The starting design was a 94-residue minibinder that lay with its first helix across a response regulator from Prosthecochloris, supported by a loop and its second helix. Every structure and outcome described here was computed, and none rests on a binding measurement.

Target sequence: MKILVIDDDDAVLNYIREILRHDGFNVLTTDNGSTAFEKLARNCDVTAVITDIIMPEEEGIEIIKKIKSEHPHIKIVAISGGGKMSPQSYLQLAYAVGADATLRKPFGHKELLNTLQNL

Starting binder: SEFEKEVERYIKALKVVVDLLKENPDKQYSDEVIINIVRSILEVAEETKNLEYFEVIIELIKLLYKNANKEMKLFLAYALKSVKTKYKEKLAQQ

Modelled complex:
């Protein structure tokens, strides 16, 4: 299974990558949507995307919508946390545009793996 | 304020859903999805001063109404009336 992880926070990227590689997943990472779409175009064997919804220069909800439009077989896990507004506000919009699962930050090793298993 | 900056970002995300619904006029959501979206947008409506926010959520509710079942249409009509009333109050405060 090959997974693409999109998050502008290097610490989150490294944390997710280490969990997934420890469990034998092939992992690609990126910190922005433009590079994410380039990697998806070059890696037709990606089966899941894990993406943060709240990123500085990009709308994560739009990224999810576009991935589902162009790659309808890819399963999408949307991640959200922090800020003044409830993470649920954004996570509901992620489902509306095609996310298959959601996670609130912070999350642990088991939560991430269970979420992937239930896709 | 930091909250109003978050509202500006939320408006952009809401517009993505608005655009999706315009592009897919037969799209239907489950009752749970509709209820959760409406609850979330009403919570923000109580706190924000952003007038564009009200314009966007009014459009979203109307789009959700289009293909909703009978019970959800009643729920959405009530939500729309509530938002329009609040919007008129915010306009009067300008």
């Amino acid at each position: 299974m090959k997974i693409l992880v999109i998050d502008d926070d290097d610490a989150v990227l490294n944390y997710i990558r280490e969990i997934l590689r420890h469990d034998g997943f092939n992992v690609l990472t990126t910190d922005n949507g433009s590079t994410a779409f380039e990697k998806l175009a070059r890696n037709c064997d990606v089966t899941a995307v894990i993406t943060d919804i709240i990123m500085p220069e990009e709308e994560g909800i739009e990224i999810i919508k576009k991935i589902k439009s162009e790659h309808p077989h890819i399963k999408i896990v949307a991640i959200s946390g922090g800020g003044k507004m409830s993470p649920q506000s954004y996570l509901q919009l992620a489902y509306a545009v095609g996310a298959d699962a959601t996670l609130r930050k912070p999350f642990g090793h088991k939560e991430l793996l269970n979420t992937l298993q239930n896709l | 304020s930091e909250f109003e900056k978050e509202v500006e970002r939320y408006i952009k995300a809401l517009k993505v859903v608005v655009d999706l619904l315009k592009e897919n006029p037969d799209k239907q959501y489950s009752d749970e999805v509709i209820i959760n979206i409406v609850r979330s947008i009403l919570e923000v409506a109580e706190e924000t001063k952003n007038l564009e926010y009200f314009e966007v959520i009014i459009e979203l509710i109307k789009l959700l109404y289009k293909n909703a079942n009978k019970e959800m249409k009643l729920f959405l009509a009530y939500a729309l009336k509530s938002v329009k009333t609040k919007y008129k109050e915010k306009l009067a405060q300008q």

At one end of the first helix, binder Glu2, Phe3 and Glu6 met the target's Gly83–Met85 loop. In the middle, binder Tyr10, Leu14 and Val17 covered the target helix bearing Tyr90, Leu93 and Ala96. At the other end, binder Glu23 formed a salt bridge with target Lys65. Each variant introduced binder mutations into the parent sequence, meaning the best design so far.

With Ala13Glu, Leu20Phe and Asn69Ser adopted, the target was predicted to be held more tightly. Ala13 had touched target Ile61 and Tyr90; glutamate also reached Glu59 and hydrogen-bonded to the backbone of Gly60 and Ile61. Exposed backbone NH groups at the start of a helix suit a carboxylate, which may explain the gain, although no mutation was tested alone. Phe20 kept leucine's contacts with target Lys65 and Val97, and position 69 lay outside the interface. This variant became the parent sequence.

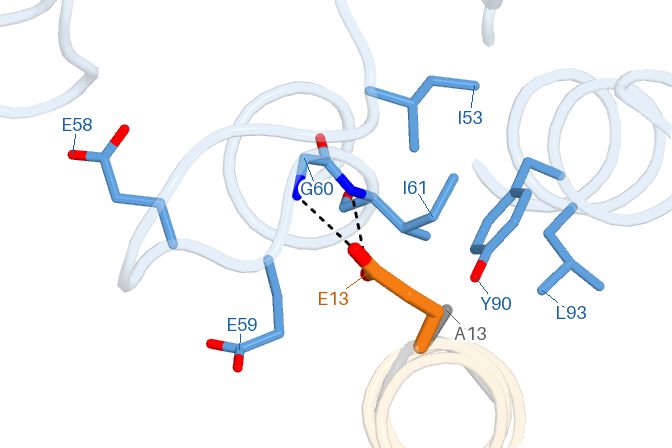
Ala13Glu near target Glu59, Gly60, Ile61 and Tyr90, with the old side chain gray, the new one orange and target residues blue. Throughout, dashed lines are the polar contacts of just the one model drawn; the description keeps to bonds found in a majority of the models.

Glu6Tyr with Val17Ile greatly weakened predicted binding, and the complex could not be modeled reliably. Glu6 had lain against target Lys84 and Met85 and hydrogen-bonded to Tyr90, while Val17 touched Leu93. Lost charge or added bulk could have been responsible. The pair was discarded.

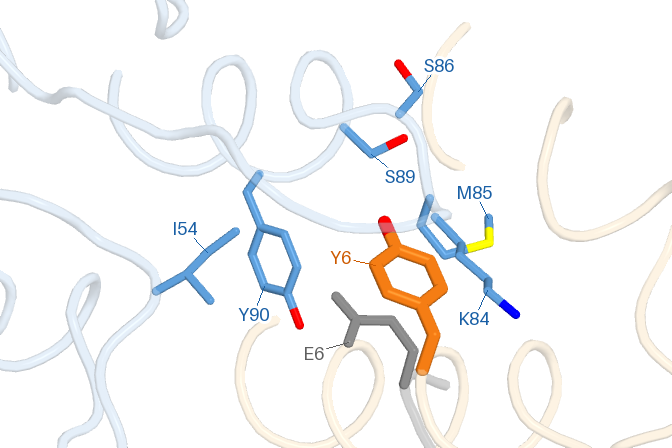
Glu6Tyr beside target Lys84, Met85 and Tyr90.

When the binder took on Glu2Trp and Ser40Asn, the computed result was a loss of binding. Trp2 added target Gly83 to its contact with Lys84, and Asn40 hydrogen-bonded to the backbone of target Gln88, which serine had only grazed. However, binder Tyr10 lost its hydrogen bond to the backbone of target Ser89, so peripheral gains may have cost a central interaction. Neither mutation was kept.

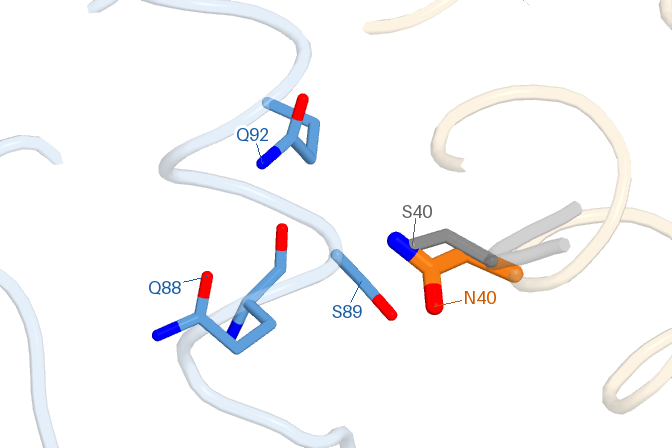
Ser40Asn near target Gln88, Ser89 and Gln92.

Modeling suggested that, upon Phe3Met and Val16Arg, the binder lost much of its affinity, and no dependable placement emerged. Phe3 had rested on target Met85, and Val16 on Ile61 and Glu62. Arginine might seem a natural partner for Glu62, but it replaced a compact nonpolar neighbor of Ile61, just as methionine removed a ring from Met85. Both were dropped.

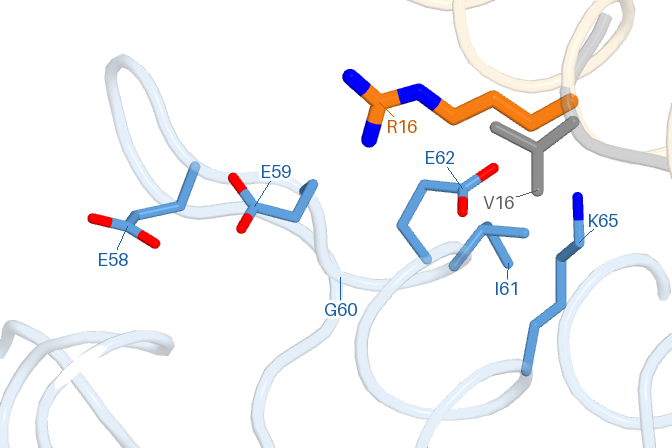
Val16Arg near target Ile61, Glu62 and Lys65.

The Val33Phe and Ile37Leu changes helped predicted binding. Val33 had made no lasting contact, whereas the larger phenylalanine reached target Tyr95 and Ala96. Position 37 stayed marginal, so the new nonpolar contact seemed the likelier cause. Both entered the parent sequence.

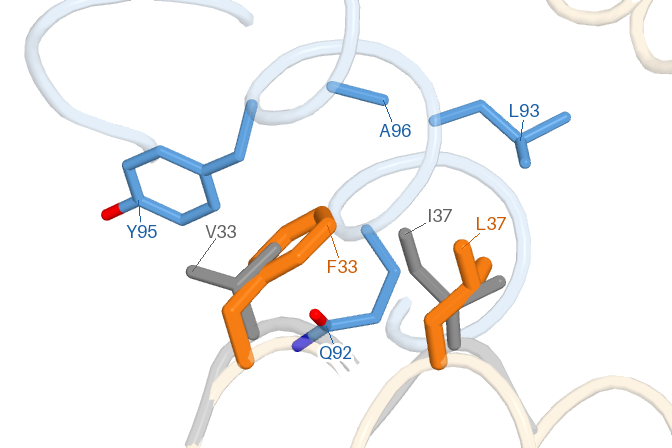
Val33Phe and Ile37Leu facing target Gln92, Leu93, Tyr95 and Ala96.

With Lys12Arg and Leu14Tyr, the target was expected to be held far more weakly, and the binder's position became uncertain. Lys12 had touched target Glu59, and Leu14 had met Leu93. Arginine preserved the charge, making a bulky, hydroxyl-bearing ring at a leucine-to-leucine contact the more plausible culprit. The parent sequence stayed unchanged.

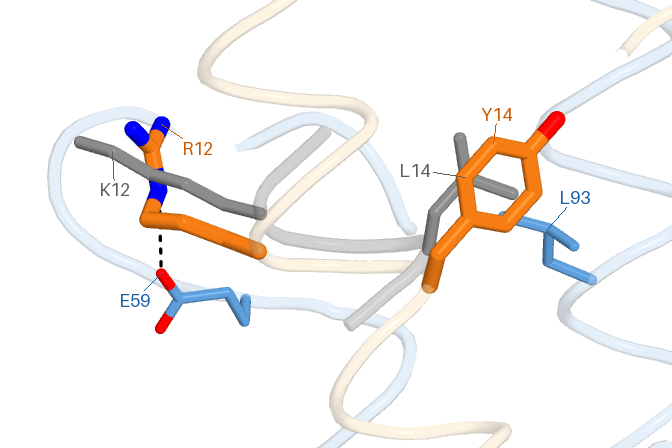
Lys12Arg and Leu14Tyr with target Glu59 and Leu93.

Ile35Val with Arg39Lys improved predicted binding. Neither second-helix position steadily touched the target before or after, so the contacts offered no explanation. Both were carried forward.

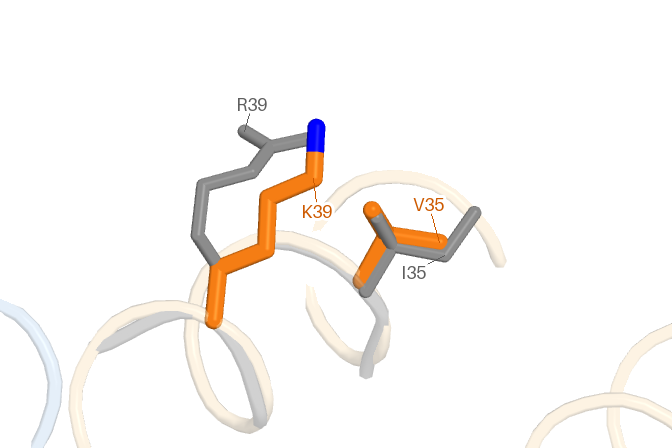
Ile35Val and Arg39Lys, with no target residue close enough to draw.

Giving the binder Glu13Ala and Tyr29Trp led to a computed loss of binding. Alanine retained only target Ile61, surrendering the backbone hydrogen bonds to Gly60 and Ile61. Trp29 still touched target Ala96 but lost the backbone hydrogen bond that tyrosine had made there, and binder Tyr10 lost its bond to target Ser89. Either mutation could have done the harm, and both were set aside.

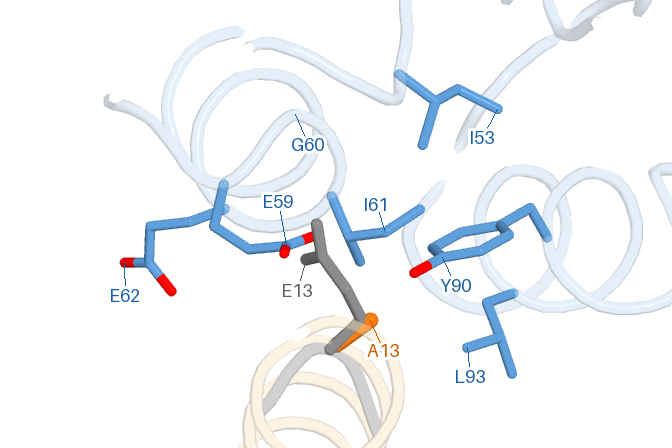
Glu13Ala near target Glu59, Gly60, Ile61 and Tyr90.

Modeling suggested that, upon Asp26Lys and Val44Ile, the binder roughly retained its affinity. Position 26 remained off the interface, and isoleucine touched target Met85 just as valine had. Neither was adopted.

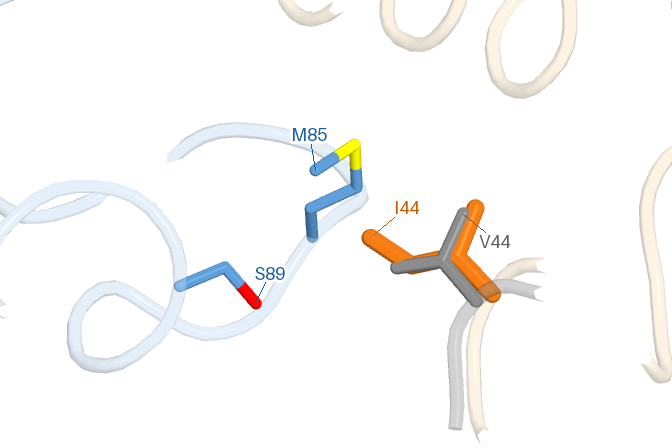
Val44Ile beside target Met85 and Ser89.

The Lys27Leu and Phe33His changes hurt predicted binding. Lys27 had only brushed target Ala96, and leucine lost that touch. Phe33 had covered target Gln92, Tyr95 and Ala96, but the smaller, more polar histidine held none of them, supporting the idea that this patch suited a large nonpolar ring. The variant was rejected.

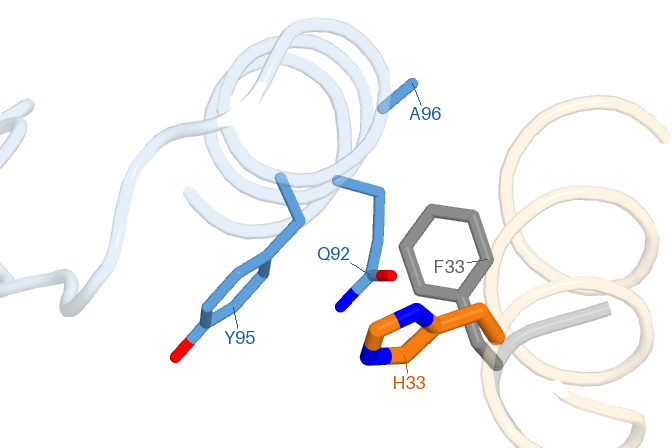
Phe33His opposite target Gln92, Tyr95 and Ala96.

With Tyr10Lys and Glu23Gln, the predicted hold on the target was far weaker, and no trustworthy complex was obtained. Tyr10 had spanned target Met85, Ser89, Tyr90 and Leu93, a largely nonpolar surface probably ill-suited to lysine's charge. Glutamine also removed the charge that had paired with target Lys65. Neither mutation was retained.

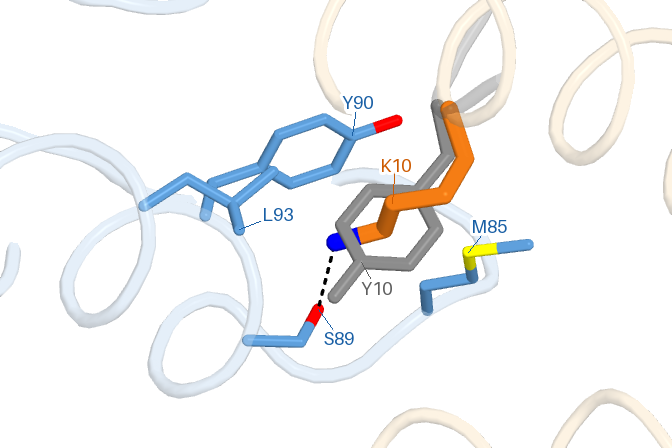
Tyr10Lys among target Met85, Ser89, Tyr90 and Leu93.

Leu42Gln with Ser82Lys improved computed binding. These positions, in the binder's second and fourth helices, had no persistent target contact in either form, leaving the gain unexplained. Both joined the parent sequence.

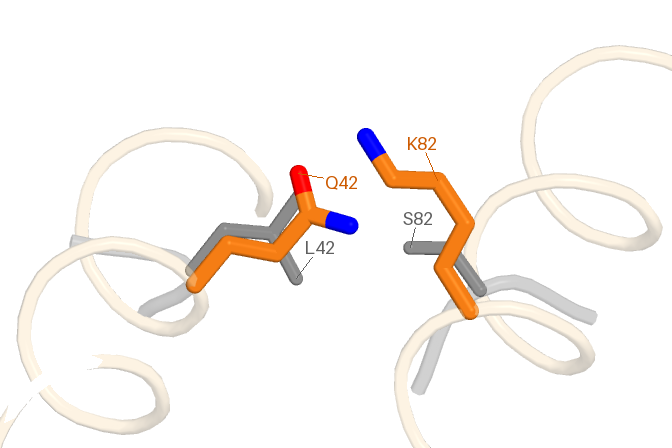
Leu42Gln and Ser82Lys, with no target residue within drawing range.

When the binder took on Gln28Arg and Ile41Leu, the result was essentially no change in predicted binding. Neither the loop position nor the second-helix position engaged the target, before or after. The parent sequence stood.

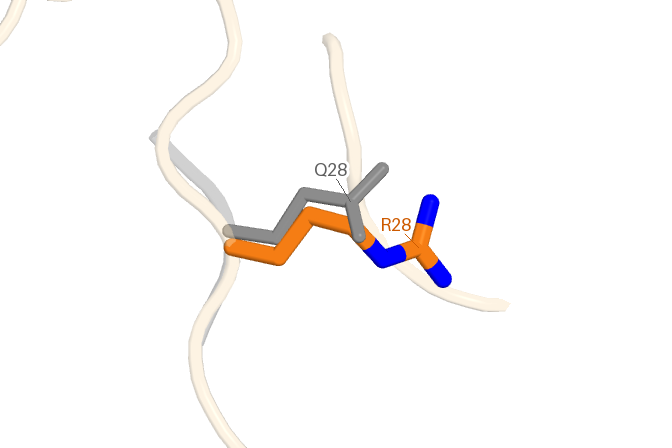
Gln28Arg, with no target residue near enough to show.

Modeling suggested that, upon Glu6Ser, Tyr10Phe and Val17Ile, the binder lost a great deal of affinity. Glu6 had hydrogen-bonded to the backbone of target Lys84 and Met85; the short serine merely touched Met85. Phe10 kept tyrosine's packing partners but, lacking the hydroxyl, made no hydrogen bond to target Ser89. Ile17 kept target Leu93 and lost Ala96. The missing hydrogen bonds were a plausible cause, though the mutations were not separated. All were discarded.

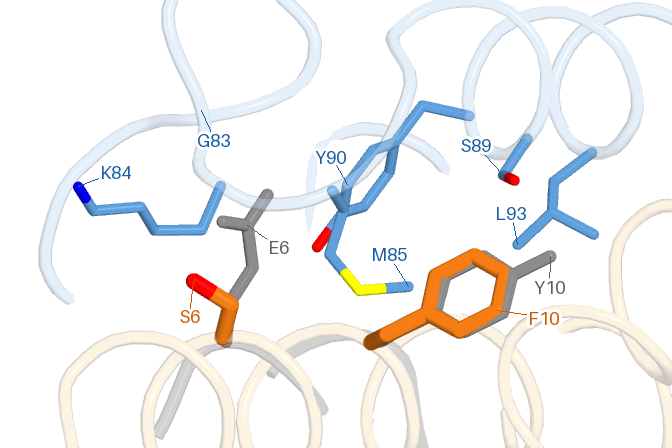
Tyr10Phe and Glu6Ser near target Lys84, Met85, Ser89 and Tyr90.

The Val44Ile, Ile57Thr and Leu74Ile changes were about neutral for predicted binding. Ile44 firmed up what was now a glancing contact with target Met85, while positions 57 and 74 stayed remote. Binder Asn36 and Ser40 gained hydrogen bonds to target Gln92, but binder Phe33 lost target Tyr95. None of the mutations was kept.

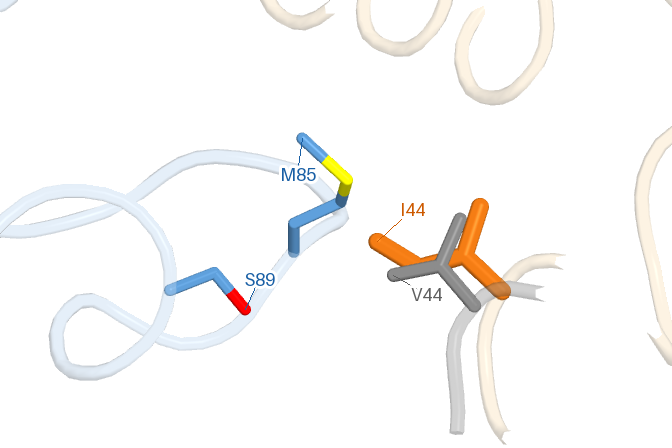
Val44Ile next to target Met85 and Ser89.

With only Val44Ile and Leu74Ile, the target was predicted to be held about equally tightly. Ile44 again met target Met85 and Ile74 made no steady contact, suggesting that an extra methyl group at this edge mattered little. The parent sequence remained in place.

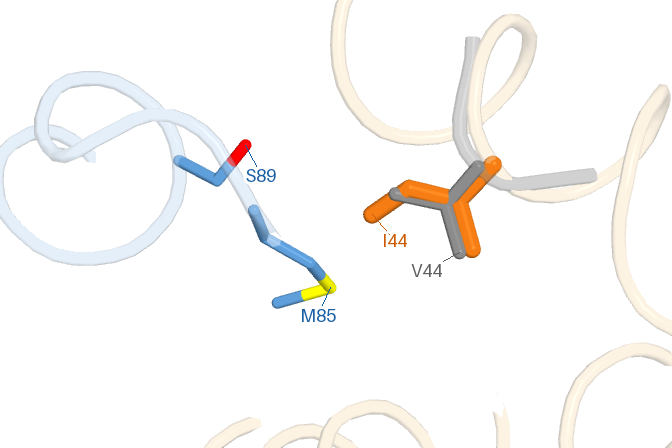
Val44Ile with target Met85 and Ser89 alongside.

Glu6Tyr with Arg9Lys sharply weakened predicted binding. Tyr6 kept a hydrogen bond to the backbone of target Met85 and reached Ser86 and Tyr90, but left Gly83 and Lys84. Lys9 kept arginine's bond to the backbone of target Met55 and added one to Glu58, yet lost Ile54. Binder Glu13 also sat close to the like-charged target Glu59, and binder Tyr10 lost its bond to target Ser89. These mutations were not adopted.

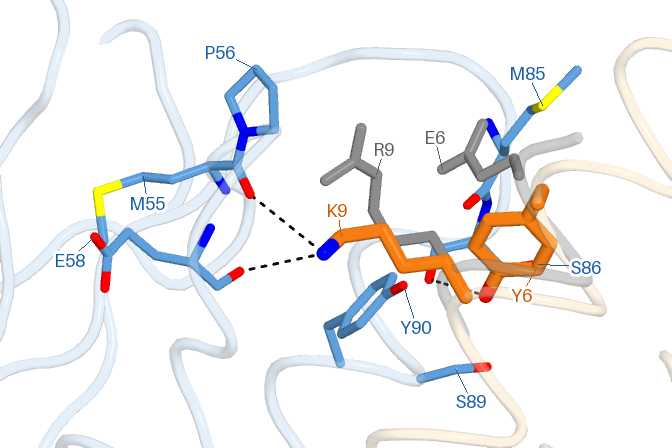
Glu6Tyr and Arg9Lys near target Met55, Glu58, Met85 and Tyr90.

The best design therefore carried Ala13Glu, Leu20Phe, Val33Phe, Ile35Val, Ile37Leu, Arg39Lys, Leu42Gln, Asn69Ser and Ser82Lys. It was predicted to bind far better than the starting design, with a confidently modeled interface.

Final binder: SEFEKEVERYIKELKVVVDFLKENPDKQYSDEFIVNLVKSIQEVAEETKNLEYFEVIIELIKLLYKNASKEMKLFLAYALKKVKTKYKEKLAQQ

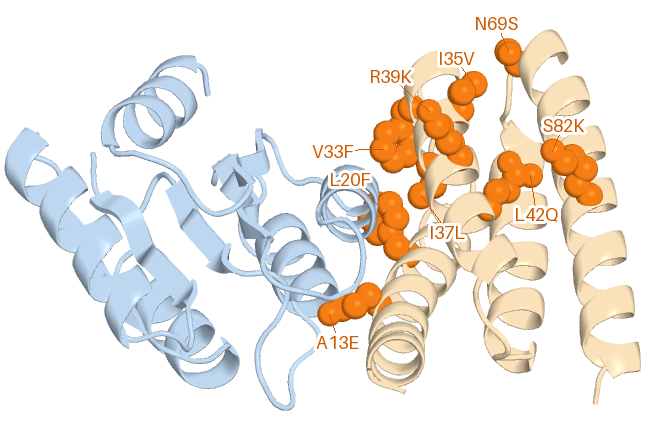
The final complex, with the target pale blue, the binder pale orange and side chains that differ from the start shown as orange spheres.

Against this target, the predictions favored a nonpolar center flanked by hydrogen bonds to the target's backbone. The polar anchors were binder Glu6 at target Lys84 and Met85, Arg9 at Met55, Glu13 at Gly60 and Ile61, and Tyr29 at Ala96, with binder Glu23 pairing with target Lys65. Binder Tyr10 supplied both a ring for the surface around target Leu93 and a hydroxyl for Ser89. Compact aliphatic side chains suited binder positions 14, 16 and 17, while phenylalanine suited position 3 at target Met85, position 20 at Val97 and position 33 at Tyr95 and Ala96.

The predictions disfavored variants that replaced Glu6, stripped away backbone hydrogen bonds, put bulk or charge into the nonpolar center, or made position 33 smaller and more polar. Because mutations always came in groups, these preferences remain inferences about individual residues.